Side-chain edits in a nanobody designed against an IclR helix-turn-helix domain protein

Target, an IclR helix-turn-helix domain protein (possibly a single domain of it): MDDEIDPALIAILAQLWRAAQETPGRAWSLAKLSKQSGVPMSSLRRHLTALSDAALLDPANSGNADESRENAANTPTAALSEAGRELCAQLFAQAPPEIDQS

Starting nanobody, numbered sequentially along the chain, as is the target: QVQLVESGGSLVQPGGSLRLSCAASGRTAPILGMGWFRQAPGKEREFVAAINFLQDTTNYADSAKGRFTLSRDNTKNTVYLQMNSLKPDDTAVYYCAAQTRLGSTFREEDYDYWGQGTQVTVSS

Here is the predicted structure of the unmutated complex.
């Protein structure tokens, strides 16, 4: 059975996790997340929608999920919810990932 | 807390079809995947089918491939197991299960919440 986690999803979660640690309280733009993760915008939006549907993104910062685009004057951003931070802590070992070289 | 409610279990004739439903409610934890397991009398519980909600991928046990189809209703947090060409060997209690952490969809130890089961009986 093929049950491997998509590398793009891991890359996106890593950048959302990094943002939560480096700039608490400040969500990153989708453009920054796309650039930092190396994931194209269309794939990023699909993954963010899935993460938002699973309640892993902050409702106020869920990218182009249904609610965030109702105020189109704002730059779209995404950030982890409390549950999303718990998932990332588990994924990237029992402690937040160490930024070894960068 | 997640509560899982299965429905649709019934007595059917061999060759018949049946659709099982599992609805998730009471969510205080995110649901990352849902699946179906079954247990026949005197046997160990075995994997049938599961869907990973984050990657939108579906996996089936060999015994289910070609006959069973797992699908999802995004608006209701509900999964459906359409079972076609049913055989007496498919007789079992079918359990819905949910993952709230990433893991293997085919291993029952990676599922945190379980329904109470619904009986499927395939007999003349």

All structures and outcomes described here are computational predictions, presumably reasonable but not measured.

1. Q55M/N59H edits CDR2 of the starting design, which serves as the incumbent, or best design so far. Binder Q55 rests against target I5, D6 and L9, while binder N59 only grazes target D2 and D3. The variant ranks worse and is set aside. The model cannot place it on the target with confidence, so its contacts are unknown. Methionine lacks the hydrogen-bonding amide of glutamine, and histidine is bulkier than asparagine, but this variant alone cannot separate the two edits.

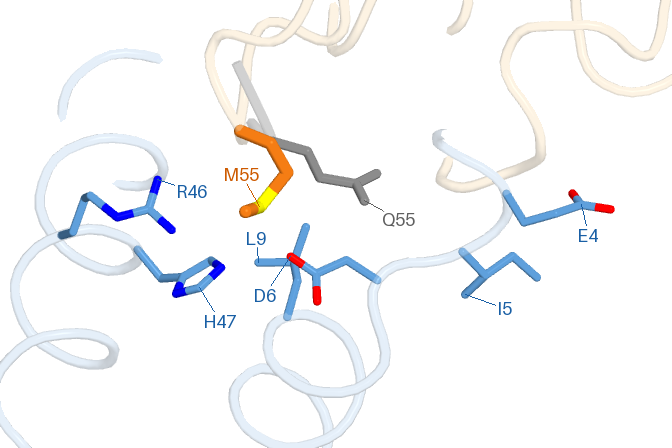
Q55M near target E4, I5, D6, L9, R46 and H47, with the old side chain in gray, the new one in orange and target residues in blue. Here and below, any dashes link polar atoms that lie close in one sampled model; the discussion ignores those that don't recur across predictions.

2. N59H is now made alone, replacing the binder asparagine that skims target D2 and D3. The predicted effect is negative, and the starting design stays. Again there is no reliable pose. The rigid ring may fit poorly beside the target's N-terminus, although so light an original contact explains little. Because N59H carries a penalty by itself, the previous result cannot be pinned on Q55M.

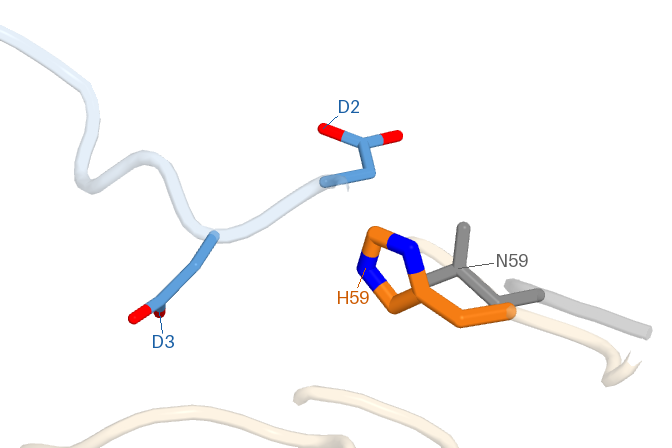
N59H beside target D2 and D3.

3. T105H alters a CDR3 threonine that lies against target D3 and hydrogen-bonds to it through both backbone and side chain. Predicted binding is weaker, and T105 is kept. No dependable placement is found for the variant. A small hydroxyl-bearing residue is well suited to bonding with an aspartate at close range, and a larger imidazole probably cannot reproduce that geometry.

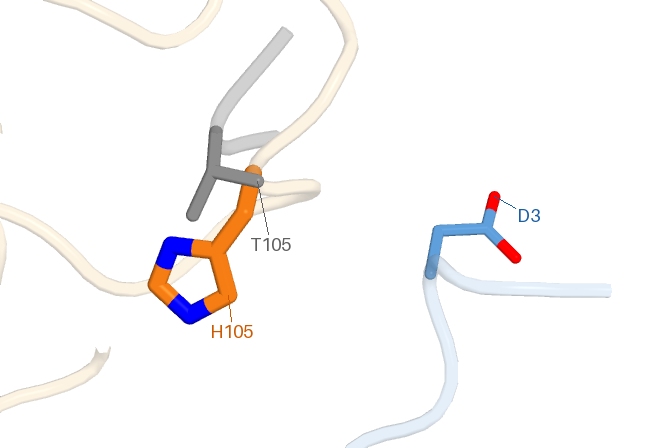
T105H beside target D3.

4. S104R replaces the neighboring CDR3 serine, which also hydrogen-bonds to target D3. This variant ranks better and becomes the incumbent. The arginine only brushes D3, and binder L102 loses its contact with target I5, so the contacts do not account for the gain. A long, positively charged side chain is nonetheless a reasonable partner for the acidic loop running from target D2 to D6.

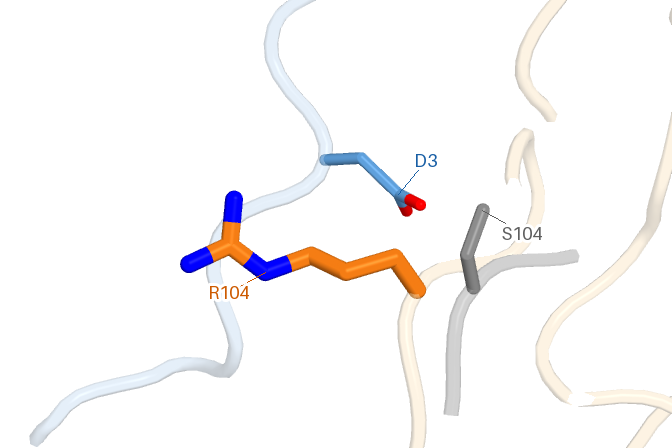
S104R beside target D3.

5. L102P changes a CDR3 leucine that sits against the helical target residues L87 and L91. The edit is predicted to be very harmful and is dropped. The resulting pose is too uncertain to interpret. Proline has less reach than leucine, restricts the backbone and lacks an amide hydrogen, so it could both withdraw hydrophobic contact and distort the loop that approaches target D3.

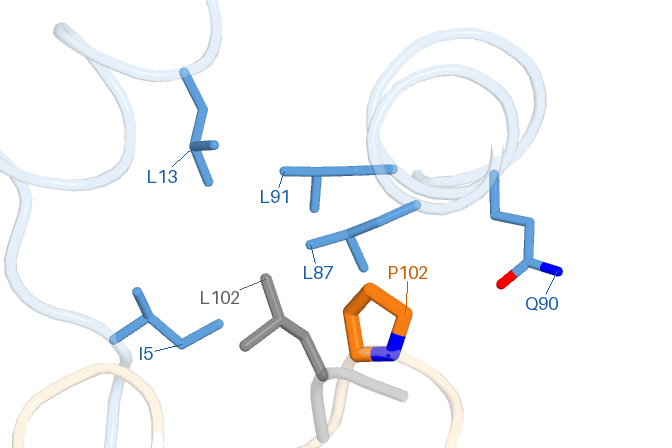
L102P among target I5, L13, L87, Q90 and L91.

6. L102I exchanges the same binder leucine, still in contact with target L87 and L91, for its isomer. Predicted affinity is higher, and the incumbent now carries L102I/S104R. The isoleucine keeps both target leucines and restores the contact with target I5. Size and hydrophobicity are essentially unchanged, so shape is the likely cause: branching closer to the backbone seems to let one side chain bridge the target's N-terminal loop and the helix bearing L87 and L91.

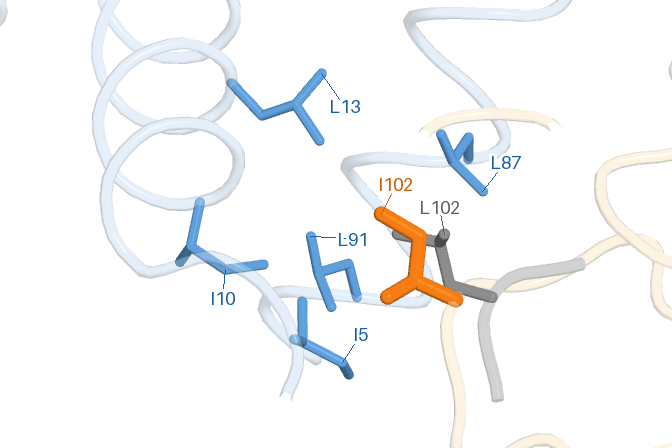
L102I among target I5, I10, L13, L87 and L91.

7. L54K puts a charge in place of a CDR2 leucine that nestles against target L9 and L56. The variant ranks far worse, leaving the incumbent unchanged. It yields no trustworthy pose. A likely reason is that the lysine amine must give up water to enter this leucine-lined patch, which offers little in return.

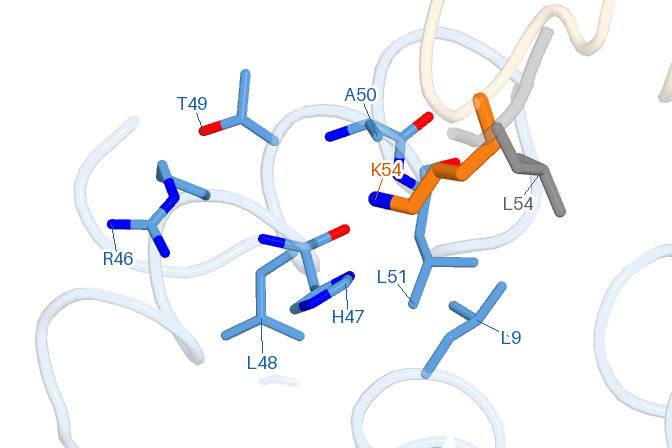
L54K, with the variant laid onto the earlier design's pose, near target L9 and the stretch from R46 to L51.

8. Q55F/G103L enlarges one residue in CDR2 and another in CDR3. In the incumbent, Q55 touches target I5 and hydrogen-bonds to the backbone of target D6, while binder G103 is only marginally in contact with I5. The predicted effect is strongly negative, and neither edit is retained. The model fails to settle on a binding arrangement. Phenylalanine cannot make the glutamine's hydrogen bond, and leucine may crowd I5 or deny the loop a conformation open to glycine. Either edit, or both, could be responsible.

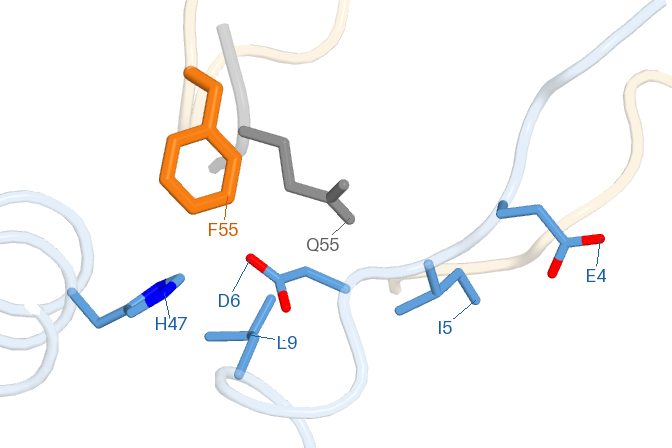
Q55F, with the variant laid onto the earlier design's pose, near target E4, I5, D6, L9 and H47.

9. R104T shortens the binder arginine, which in the current incumbent lies along target D3 and forms a salt bridge with target E4. Predicted affinity is lower, so R104 stays. The threonine barely reaches D3, and the salt bridge is gone. Elsewhere, framework F47 of the binder loses contact with target M1, and binder F106 loses its backbone hydrogen bond to D3. Like the original serine, threonine may be too short to steady the target's N-terminal segment, although this variant does not distinguish length from charge.

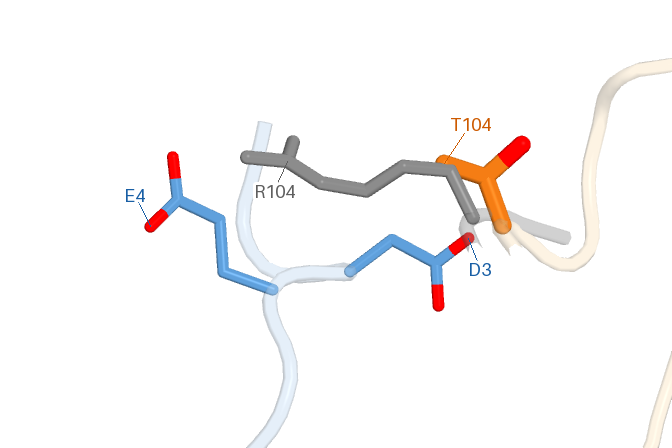
R104T beside target D3 and E4.

10. Q55N/R101L shortens the CDR2 glutamine that contacts target I5 and bonds to the backbone of target D6. It also replaces a CDR3 arginine that lightly touches target L87 and Q90. Predicted binding is much weaker, and the pair is discarded. No pose is reliable enough to give contacts. Asparagine keeps the amide but may fall short of the D6 backbone, while R101L removes a positive charge near an acidic target. The contribution of each remains unresolved.

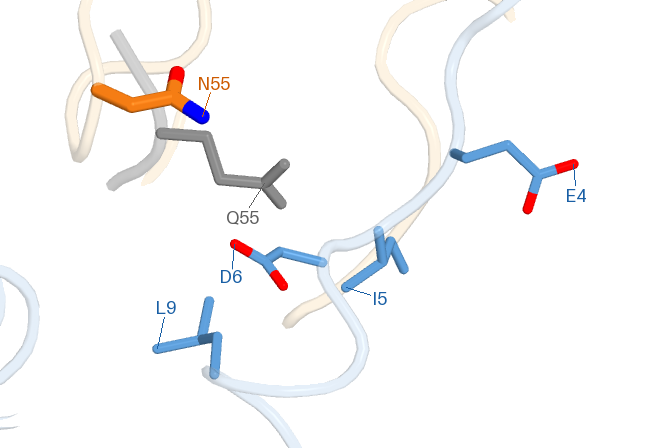
Q55N, with the variant laid onto the earlier design's pose, near target E4, I5, D6 and L9.

11. L54Y introduces an aromatic ring where the binder leucine meets target L9 and L56. The edit is predicted to be highly harmful, and the incumbent stands. The model gives no confident placement. Tyrosine is largely hydrophobic, but it is longer and flatter than leucine and ends in a hydroxyl. Together with L54K, this suggests that the site is selective for shape as well as nonpolar character.

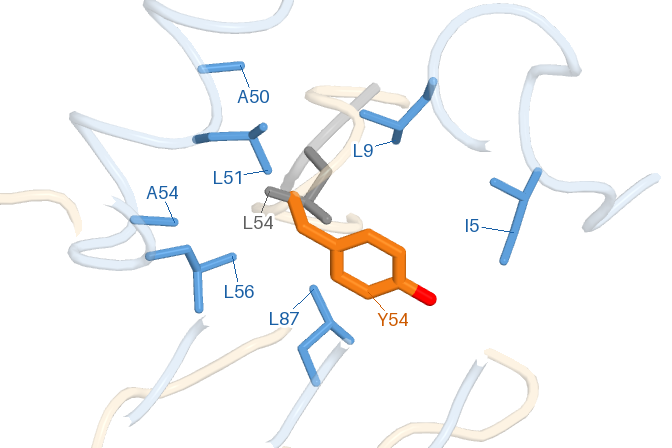
L54Y among target I5, L9, A50, L51, A54, L56 and L87.

12. L32V/F106K combines edits in CDR1 and CDR3. Binder L32 leans on target L87, and binder F106 lies against target M1 and D3, with a backbone hydrogen bond to D3. The predicted effect is positive, and both edits pass into the new incumbent. V32 only skirts target L56 and L87, while K106 gives up M1 but keeps the contact and backbone bond with D3. Binder F47 also leaves M1, and binder T105 no longer presses against D3. These lost contacts do not explain the improvement. Lysine may complement the acidic N-terminus better than phenylalanine does, but neither edit is tested alone, so the credit belongs to the pair.

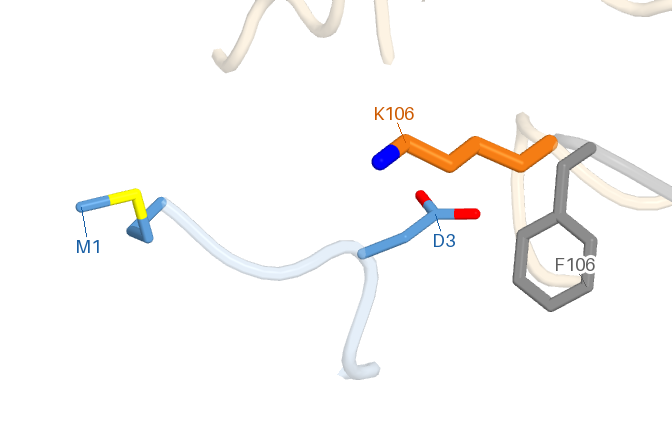
F106K beside target M1 and D3.

13. N59A trims the CDR2 asparagine, which now sits at the fringe of target M1, D2 and D3. The edit is predicted to be harmless but brings no clear gain, so N59 remains. The alanine makes no persistent contact with the target. The asparagine therefore seems to contribute little, and the earlier penalty for histidine more plausibly reflects an awkward added ring than a lost interaction.

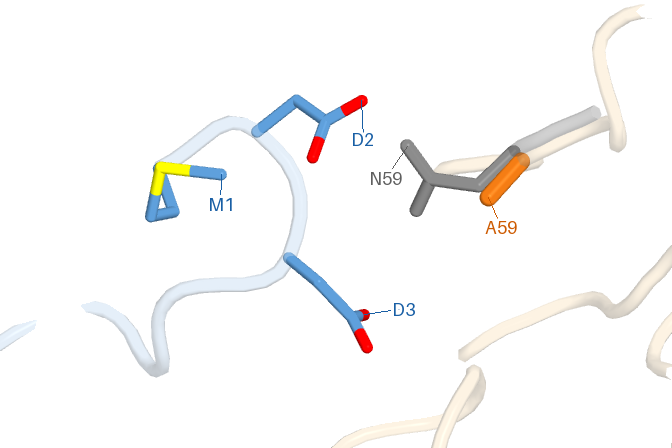
N59A near target M1, D2 and D3.

14. L54T places a smaller, partly polar residue at the binder position that now contacts target L9, L51 and L56. The variant ranks much worse and is not carried forward. The threonine still touches L9 and L51 but no longer reaches L56, while binder V32 settles more firmly against target L87. Threonine probably underfills the patch and brings a hydroxyl into nonpolar surroundings, a cost that the added V32 contact does not offset.

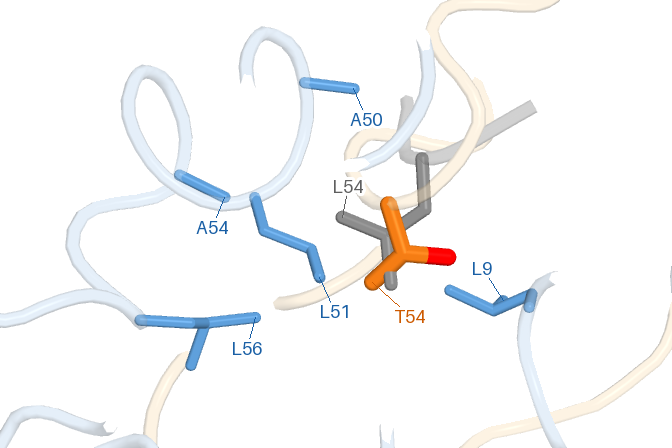
L54T among target L9, A50, L51, A54 and L56.

15. L54N/N59E changes the binder leucine seated on target L9, L51 and L56, along with the asparagine bordering target M1, D2 and D3. Predicted affinity is far lower, and the incumbent is kept. The pose is again uncertain. Asparagine resembles leucine in outline but is polar, and glutamate adds a negative charge beside two target aspartates. The other edits at position 54 make L54N a strong suspect, though N59E may share the blame.

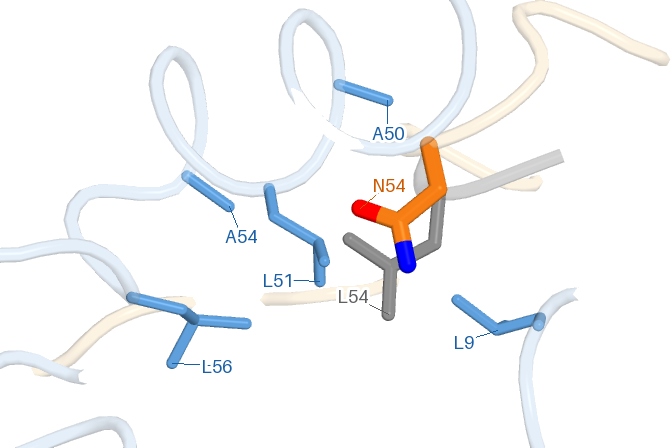
L54N, with the variant laid onto the earlier design's pose, near target L9, A50, L51, A54 and L56.

16. R104L removes the charge from the CDR3 arginine, which in this incumbent rests on target I5 without its earlier salt bridge. Predicted binding is about the same, and R104 is retained. The leucine lies against target D3, E4 and I5. Since arginine outranks serine and threonine but is matched by leucine, enough side chain to cover this segment may matter more than charge. Those comparisons come from different incumbents, however, and K106 now supplies a positive charge nearby.

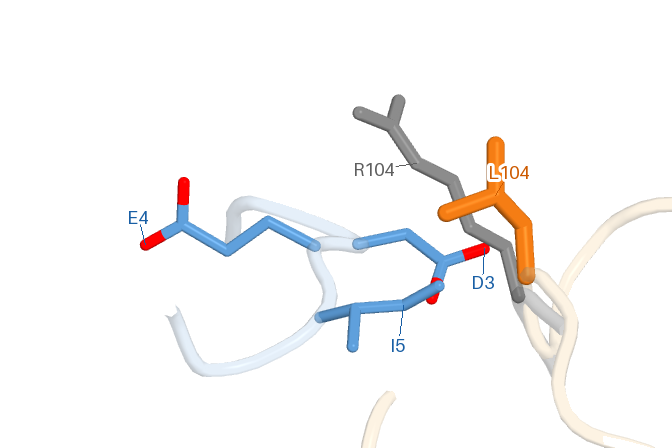
R104L beside target D3, E4 and I5.

The best design overall is the last incumbent, L32V/L102I/S104R/F106K, which ranks far better than the start and has a confidently predicted interface. Its sequence is: QVQLVESGGSLVQPGGSLRLSCAASGRTAPIVGMGWFRQAPGKEREFVAAINFLQDTTNYADSAKGRFTLSRDNTKNTVYLQMNSLKPDDTAVYYCAAQTRIGRTKREEDYDYWGQGTQVTVSS

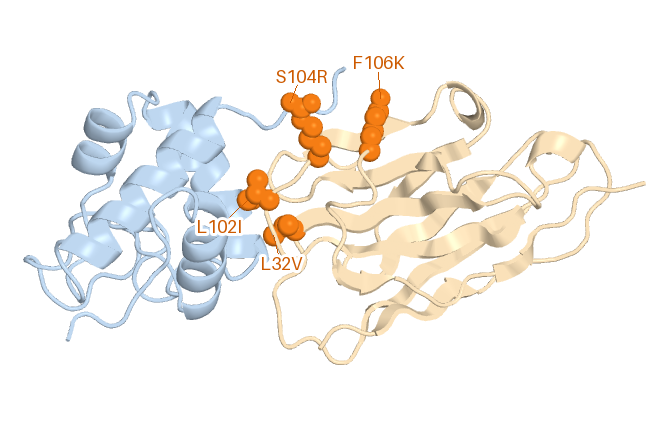
The whole final complex, with the target in pale blue, the binder in pale orange and the side chains that differ from the start as orange spheres.

The predictions favor a binder that covers this target's leucine-rich surface with well-fitted aliphatic side chains. Binder position 54 calls for leucine against target L9, L51 and L56, and its charged, aromatic and smaller polar replacements all rank far worse. Position 102 favors isoleucine, which in the final model spans target I5, L13, L87 and L91, and proline should be avoided there. Binder P30 extends the nonpolar contact to target L56 and A83, and framework K76 forms a salt bridge with target D53, although neither is tested by an edit.

Along the target's acidic N-terminal loop, the predictions favor keeping hydrogen bonds. Binder T105 bonds to target D3 through its side chain and backbone, and histidine is a poor substitute. K106, favored jointly with V32, adds a backbone bond to the same aspartate. Binder Q55 bonds to the backbone of target E4 and D6 while lying against I5 and L9, so glutamine is the prudent choice, though it is only ever replaced alongside another edit. Position 104 appears to prefer a larger side chain, arginine or leucine, over a short hydroxyl-bearing one. Position 59 accepts asparagine or alanine but disfavors histidine.